# Designing a minibinder against a CER1-like C-terminal domain

How can one small protein cover a surface that mixes greasy side chains, positive charges and exposed backbone? Burying hydrophobic groups is generally favorable, but polar groups that give up their water need new partners. The target posing this problem is a very-long-chain aldehyde decarbonylase CER1-like C-terminal domain-containing protein from Poales, and the binder is an 81-residue minibinder.

Target sequence, possibly one domain of the protein: MLLSSEVEWKAQLVMSLTLHLVVQAKQLNRNGELFTQKYPKLRVRLVDGSGLATAVVLKSIPSGTKEVLLSGSISKVASATAIALCEKGVQVIMNQKNEYDMLKSRLPDSTAVYLKFSNSDIPQVWIGDNIDDKQQQKAPKGTTFITTSQFPIKKIRKDCTYLSTPAMKIPQTLQNVHACENWLPRRVMSAWRIAGILHALEGWDMHECGDDMMDIEKTWSAAIKYGFVPLMKG

Starting binder sequence: MKLEDVKKVTLDAKPDEVVLKIQNLLESQGFKNVIVHEENPDHPYSFMVVIKKNGKIKLLADYIVDEKEEKVTLDVTKVKQ

A model of the two together, with the target as the first chain:
């Protein structure tokens, strides 16, 4: 969405550019696909951390939640979260028609029945990437916002709850490592950076970029195995 | 030059060469590694490199690609486990 905002202006200037060129340029430049396509025999692994980030978001959703609202950009982590929720039988409500249509087209019918477009159903748990001020104003008091972005929501409401960006506490056995993100407490590291550490320790032989994602349960179990601690109790 | 002995390394690299040049540097010193690609609209091509040797994480490096100067700078941190 941030990159597509810039590309959208350039596409408006050239009016004849197709939407798929804009989407392809974003994926090639932002998810590491440029390197894997240019160097198919690359031996180092590109890791976008999407699997662990998705796992952390899923674990942050309050127990017993039967429905969530998905708003904002349909990022890799946001879409993976929504898909995992649908597969568990949790209703995922979307209030942006274009984003709903795009996500629904990628789901099998058995999963798609849990994805619903509605402007009138407003759950108490909202997930998403880049949920802007206008969207937030539609939420009732007491709404819990769970971002799927590595960056926090900039404008927040005092009458709502905003969970941390996807992150975990670093184990005491790992020293001289600091969070690069100034919005996270000391000894808390983003899921995206932790995933790189997990890939290295486990020796997983894959690129986690583009459409490829590490198994959510596998990466979560690895994080726990190496002593990373969830920020949320449950 | 050994990565274990320095805090900062600068390489000549075009933006689309960065990953390959980092791979070649690390392998020349016997490291096995993973590169994390961070999506950041304010810091395009900002990467973290996880450097492993003998089954343990030895170094972390954060690095910034300078597209105009065609350089990449790695800031290396020794990890204690």
């Amino acid at each position: 969405m941030l990159l597509s905002s810039e590309v959208e202006w350039k596409a408006q200037l050239v009016m004849s550019l197709t939407l798929h060129l804009v989407v392809q340029a974003k994926q090639l430049n932002r998810n590491g696909e440029l390197f894997t396509q240019k160097y198919p025999k690359l031996r180092v692994r590109l890791v976008d951390g999407s699997g662990l980030a998705t796992a952390v978001v899923l674990k942050s959703i309050p127990s017993g939640t039967k429905e969530v609202l998905l708003s904002g950009s349909i990022s890799k982590v946001a879409s993976a979260t929504a898909i995992a929720l649908c597969e568990k039988g949790v209703q995922v409500i979307m209030n942006q028609k274009n984003e709903y249509d795009m996500l629904k087209s990628r789901l099998p019918d058995s999963t798609a029945v849990y994805l619903k477009f509605s402007n009138s159903d407003i759950p108490q748990v909202w997930i998403g990437d880049n949920i802007d001020d206008k969207q937030q104003q539609k939420a009732p008091k007491g709404t819990t916002f769970i971002t799927t972005s590595q960056f926090p929501i900039k404008k927040i409401r005092k009458d709502c709850t905003y969970l941390s960006t996807p992150a975990m506490k670093i184990p005491q056995t790992l020293q001289n490592v600091h969070a690069c993100e100034n919005w996270l407490p000391r000894r808390v590291m983003s899921a995206w950076r932790i995933a790189g550490i997990l890939h290295a320790l486990e020796g997983w032989d894959m690129h986690e970029c583009g459409d490829d994602m590490m198994d959510i349960e596998k990466t979560w179990s690895a994080a726990i195995k190496y002593g990373f601690v969830p920020l949320m109790k449950g | 030059m050994k990565l274990e002995d320095v805090k900062k390394v600068t390489l000549d690299a075009k933006p689309d060469e960065v990953v390959l040049k980092i791979q070649n540097l690390l392998e020349s010193q016997g490291f096995k590694n993973v590169i994390v690609h961070e999506e950041n609209p304010d810091h395009p091509y900002s990467f973290m490199v996880v450097i492993k040797k003998n089954g343990k994480i030895k170094l972390l490096a954060d690095y910034i690609v300078d597209e105009k100067e065609e350089k990449v700078t790695l800031d290396v941190t020794k990890v204690k486990q």

Nothing here has been assayed; all structures and effects on binding are model predictions. Each variant is compared with the parent sequence, the best design so far, which is initially the starting binder. Residues belong to the binder unless marked as the target's.

## 1. V36->Y

Does V36->Y improve binding to the target?

Prediction: No, it is roughly neutral. In strand 2, V36 rests against target G196, while tyrosine only grazes target V47, W192 and R193. Elsewhere, L60 gains contact with target I197. The ring appears to be accommodated without adding much, and it is not kept.

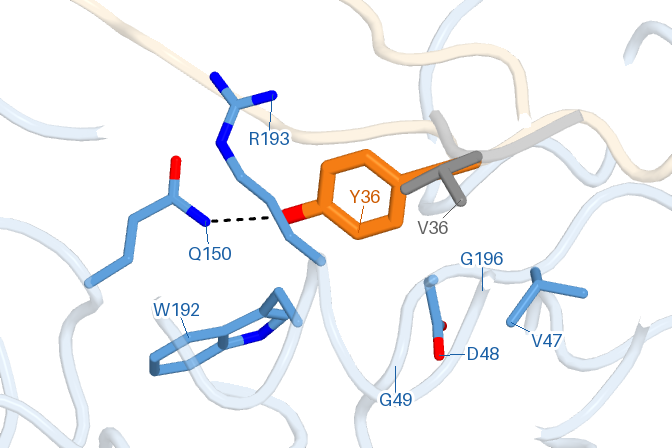
V36->Y near target V47, W192, R193 and G196, with the old side chain gray, the new one orange and target residues blue. The close-ups each come from a single predicted structure, whose polar contacts are dashed; the text follows the consensus of the predictions, so the two can differ.

## 2. P41->W

Is the P41->W variant expected to keep, gain or lose binding?

Prediction: It is likely to keep it. The loop residue P41 lies against target F151, whereas tryptophan just brushes target N29. The proline contact therefore seems dispensable. The parent sequence stays as it is.

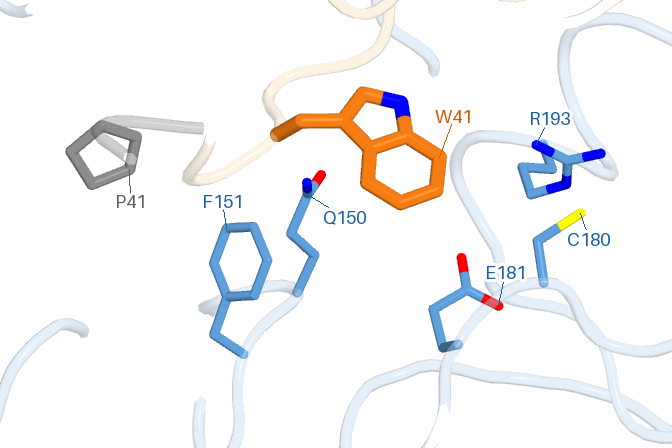
P41->W near target Q150, F151 and E181, with the old binder laid onto the new pose.

## 3. H37->E

Does H37->E reduce binding to the target?

Prediction: Yes, it reduces it. H37, in strand 2, touches target N31 and G32 and hydrogen-bonds backbone to backbone with target V47. Glutamate trades these for contact with target W192. Disturbed strand pairing may explain the loss, since a side chain can influence where its backbone sits. H37 stays.

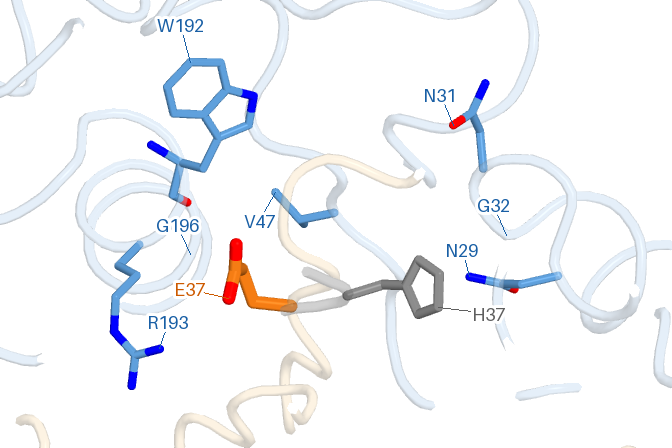
H37->E with target N31, G32, V47 and W192.

## 4. Q23->V

Is Q23->V harmful or helpful?

Prediction: Harmful, apparently. From helix 1, Q23 lies against target R43 and V44 and hydrogen-bonds to their backbone. Valine retains only contact with target V44, the binder shifts, and V19 leaves target L46. The short nonpolar side chain cannot replace the amide's bonds, a probable cause of the decline. Q23 stays.

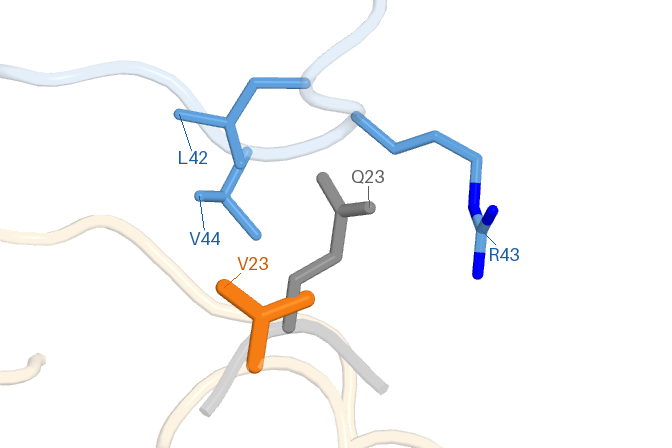
Q23->V beside target L42, R43 and V44.

## 5. E39->V

Does E39->V cost us anything in binding?

Prediction: No cost; binding holds. In its loop, E39 hydrogen-bonds through its backbone to target Q150. Valine instead leans on target R193. The exchange seems about even, and the parent sequence is unchanged.

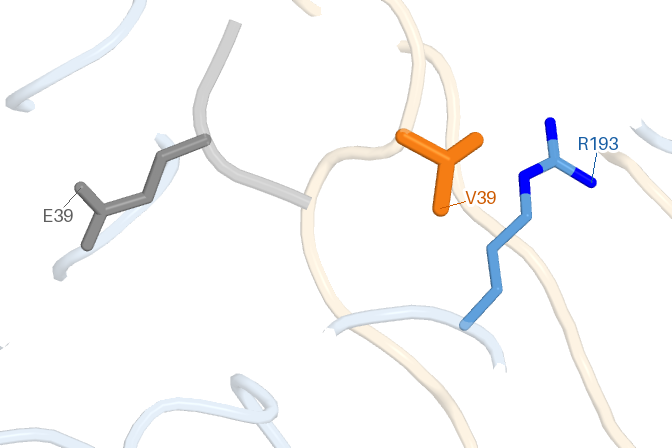
E39->V beside target R193, with the old binder overlaid on the new pose.

## 6. M48->D

Does M48->D improve binding to the target?

Prediction: No, it makes binding far worse. M48, in strand 3, packs against target R193. Aspartate forms a salt bridge with that arginine, but the binder adopts a different pose. Because E38 and D62 already pair with target R193 in the parent sequence, another acid may crowd negative charge while removing useful nonpolar packing. M48 stays.

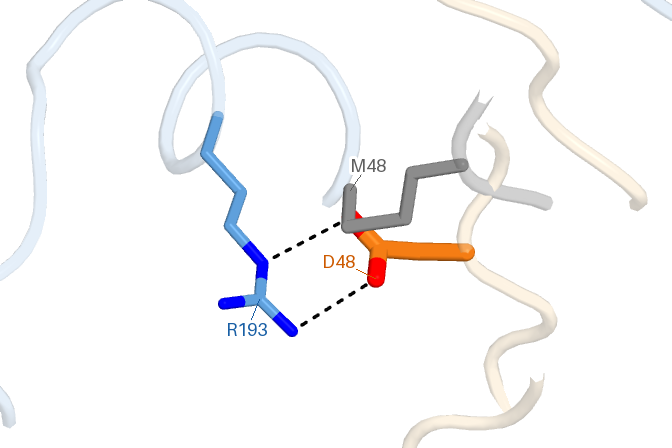
M48->D next to target R193.

## 7. V50->A

Should we expect V50->A to keep, gain or lose binding?

Prediction: Binding is likely to be kept. V50, in strand 3, covers target G196, I197 and A200, which alanine scarcely reaches. The binder shifts, bringing H37 against target D48 and L60 against target I197, perhaps in compensation. The substitution is not carried forward.

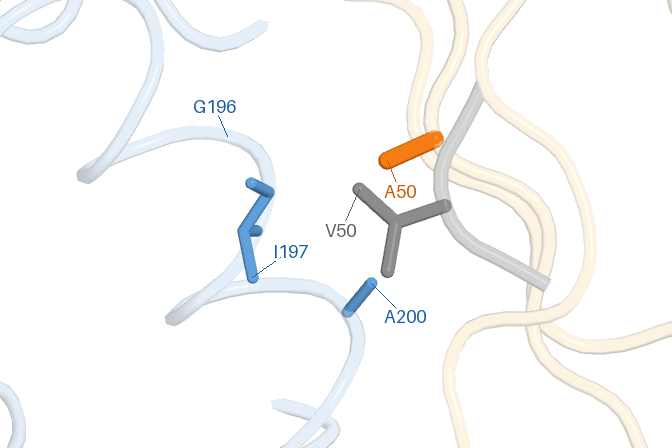
V50->A facing target G196, I197 and A200.

## 8. E17->P

Does E17->P reduce binding to the target?

Prediction: Yes, it reduces it greatly. E17, in the loop just before helix 1, only grazes target Y39, while proline presses against target F35 and Y39. The binder moves: V79 loses target L174, and E39 pairs with target R193 but approaches the like-charged target E181. Proline's rigid backbone may force a placement that costs more than the new contacts return. E17 stays.

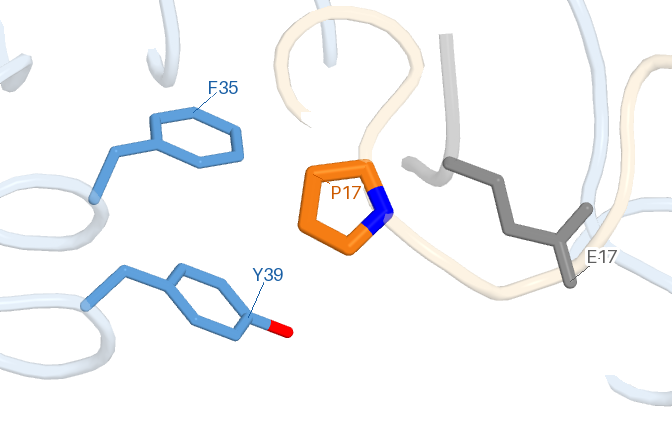
E17->P near target F35 and Y39, with the old binder laid onto the new pose.

## 9. V19->G

Is V19->G harmful or helpful?

Prediction: Very harmful, apparently. V19, in helix 1, nestles among target F35, L42 and L46. Glycine makes only faint contact with target L42 and V44, the pose changes, and V79 loses target L174. Removing the side chain probably leaves a hydrophobic patch unfilled and may also loosen the helix. V19 stays.

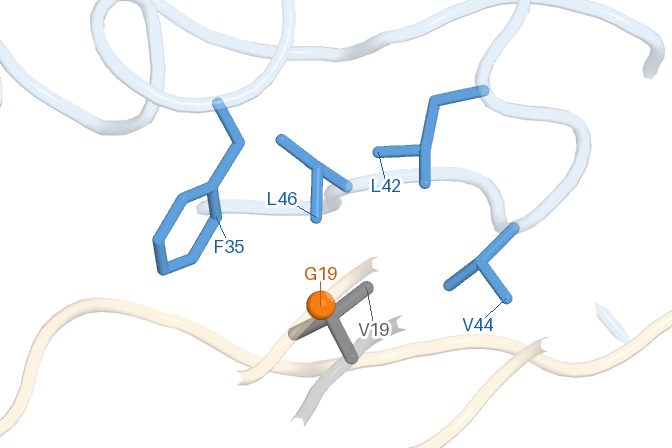
V19->G among target F35, L42, V44 and L46.

## 10. Q23->L

Does Q23->L cost us anything in binding?

Prediction: Yes, binding weakens. Leucine touches target V44 but gives up glutamine's backbone-directed hydrogen bonds and its contact with target R43. As the binder shifts, D16 stops packing against target K38 and V19 leaves target L46. As with valine, a hydrocarbon seems a poor partner for exposed backbone. Q23 stays.

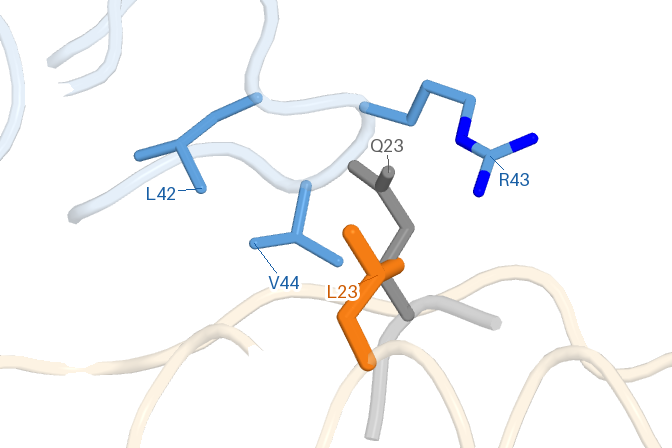
Q23->L beside target L42, R43 and V44.

## 11. N33->G

Does N33->G improve binding to the target?

Prediction: Yes. N33, in strand 2, rests on target V44, whereas glycine only skims target V44 and R45. The binder shifts, and V19 gains contact with target Y39. Losing the side chain may let the strand and helix settle more comfortably. N33->G joins the parent sequence.

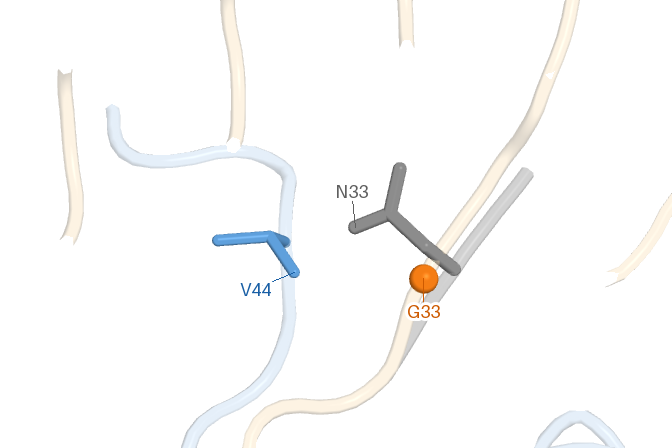
N33->G next to target V44.

## 12. Q23->H

Is the Q23->H variant expected to keep, gain or lose binding?

Prediction: It is likely to lose binding. Histidine preserves glutamine's packing against target L42, R43 and V44 and its hydrogen bond to the target R43 backbone, but drops the bond to target V44. Packing of D16 against target K38 and V19 against target Y39 also goes. New hydrogen bonds from G33 to target R45 and H37 to target N29 apparently fail to compensate. Q23 stays.

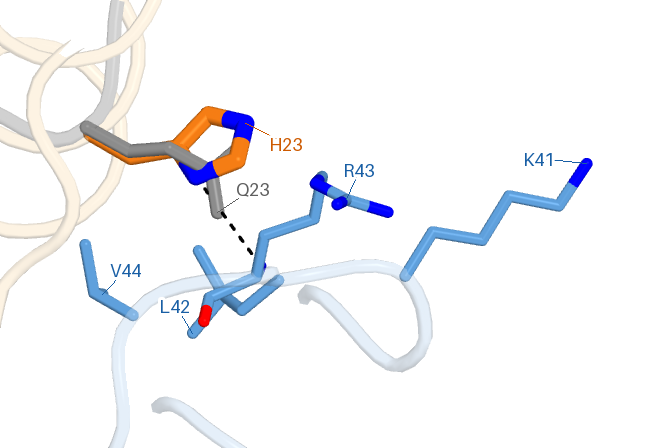
Q23->H with target K41, L42, R43 and V44.

## 13. V50->H

Does V50->H reduce binding to the target?

Prediction: Yes, it reduces it. Histidine abandons valine's seat on target G196, I197 and A200 and finds no lasting contact. F47 and V49 gain contacts, but M48 loses target R193 and K52 loses target A200. Since alanine was tolerated, the likely trouble is fitting a larger, polar ring against this nonpolar helix face. V50 stays.

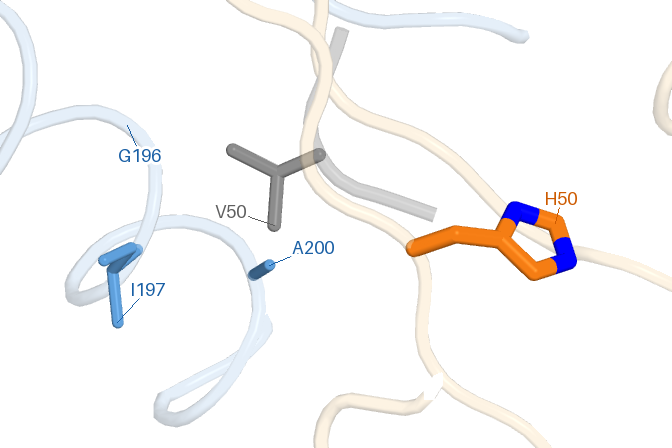
V50->H with target G196, I197 and A200.

## 14. V36->W

Is V36->W harmful or helpful?

Prediction: Harmful, apparently. In the current parent sequence, V36 lightly touches target V47, W192, R193 and G196. Tryptophan packs against target D48, W192 and R193, and H37 and F47 gain contacts, but V34 comes off target G196. Tyrosine was tolerated in the earlier parent, so the still larger ring may exceed the available room. V36 stays.

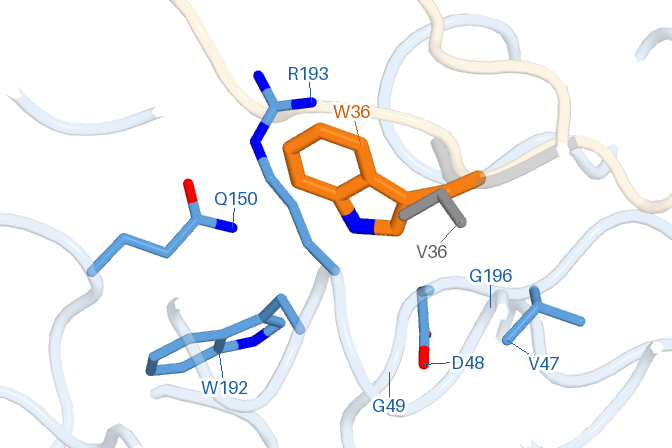
V36->W near target D48, W192, R193 and G196.

## 15. K80->Q

Does K80->Q cost us anything in binding?

Prediction: No cost; binding holds. At this loop position near the C terminus, both residues lie against target Q175 and bond with it backbone to backbone. The lysine's charge thus seems unimportant. The parent sequence is unchanged.

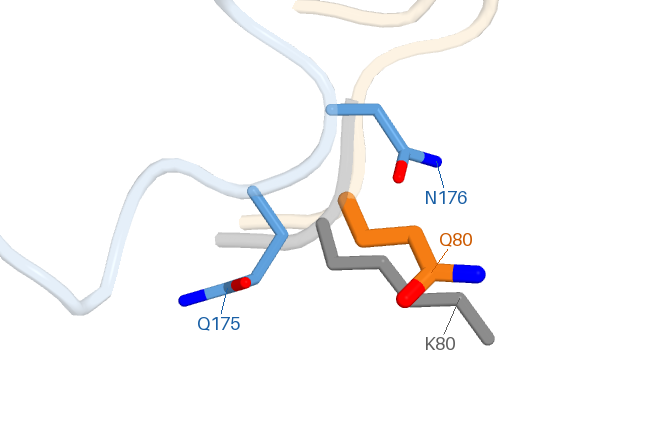
K80->Q alongside target Q175 and N176.

## 16. V18->F

Does V18->F improve binding to the target?

Prediction: Yes. V18, in helix 1, has no consistent contact with the target, but phenylalanine reaches target F35. The aromatic ring plausibly extends the hydrophobic patch already covered by neighboring V19. V18->F joins N33->G in the parent sequence.

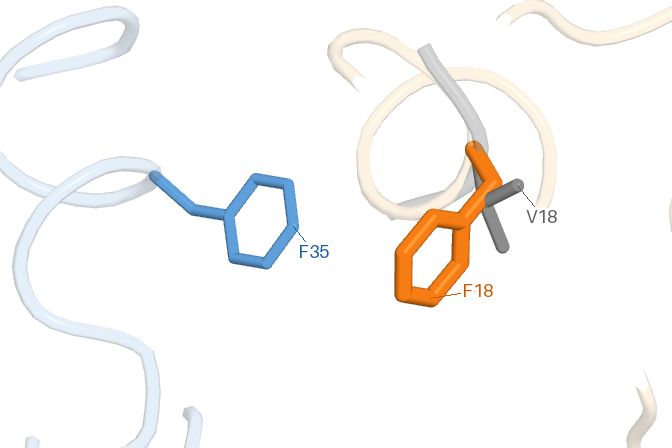
V18->F next to target F35.

## 17. F47->G

Should we expect F47->G to keep, gain or lose binding?

Prediction: It is likely to gain binding. F47, in strand 3, has no stable target contact in this parent sequence, and glycine only grazes target R193. V36 now packs against target R193, while E38 loses target W192 and Q81 loses target L174. These contacts do not clearly explain the gain. F47->G is carried forward.

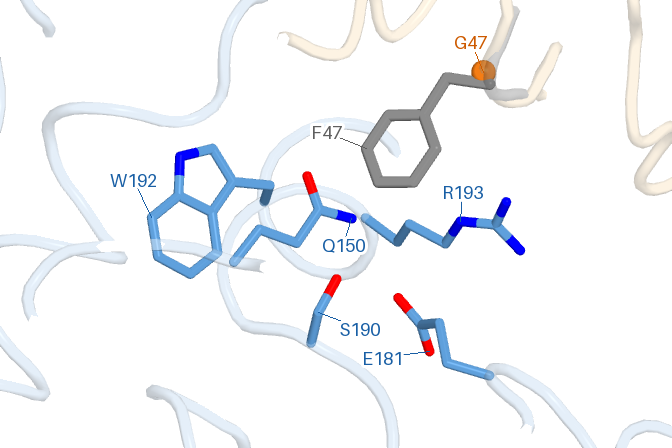
F47->G near target Q150, E181, W192 and R193.

## 18. E67->D

Does E67->D reduce binding to the target?

Prediction: No, binding holds. Neither acid engages the target steadily from this loop, which may be why shortening it matters little. Elsewhere, D42 gains a salt bridge with target K154 and Y45 loses target F35. The substitution is not kept.

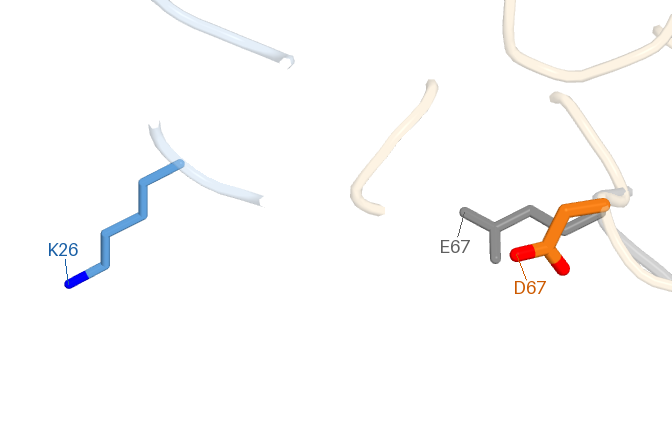
E67->D with target K26.

## The resulting design

The best design combines V18->F/N33->G/F47->G. It is predicted to bind far better than the starting binder, and its interface is modelled with confidence.

Final binder sequence: MKLEDVKKVTLDAKPDEFVLKIQNLLESQGFKGVIVHEENPDHPYSGMVVIKKNGKIKLLADYIVDEKEEKVTLDVTKVKQ

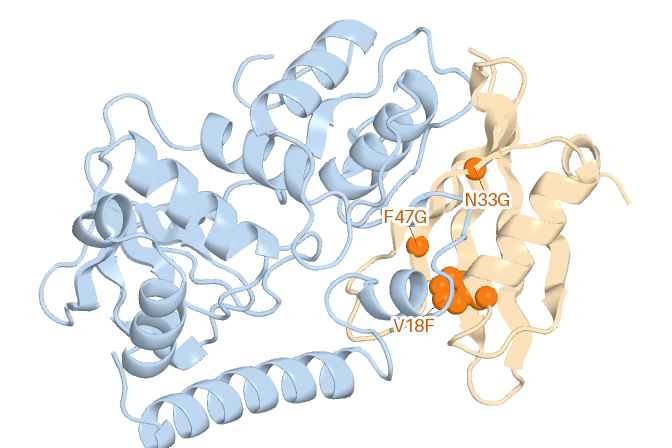
The whole final complex, with the target pale blue, the binder pale orange and side chains that differ from the start as orange spheres.

## What this target wants from a binder

In helix 1, the predictions favor hydrophobic side chains: an aromatic ring at position 18 against target F35, and valine at 19 among target F35, Y39, L42 and L46. Position 23 favors glutamine, whose amide reaches the backbone of target R43 and V44. Valine, leucine and histidine all fall short there.

Strand 2 pairs with target R45 and V47 through G33, I35 and H37. The predictions prefer glycine to asparagine at 33 and histidine to glutamate at 37. In strand 3, they favor glycine over phenylalanine at 47, methionine at 48 against target R193, and a small nonpolar residue at 50. E38 and D62 supply the modelled salt bridges to target R193, though neither is varied here. Positions 39, 41, 67 and 80 tolerate the substitutions tried.

The predictions argue against proline at 17, glycine at 19, tryptophan at 36, aspartate at 48 and histidine at 50. Several of these add local contacts yet weaken predicted binding, so a new contact is best judged by what happens to the rest of the interface.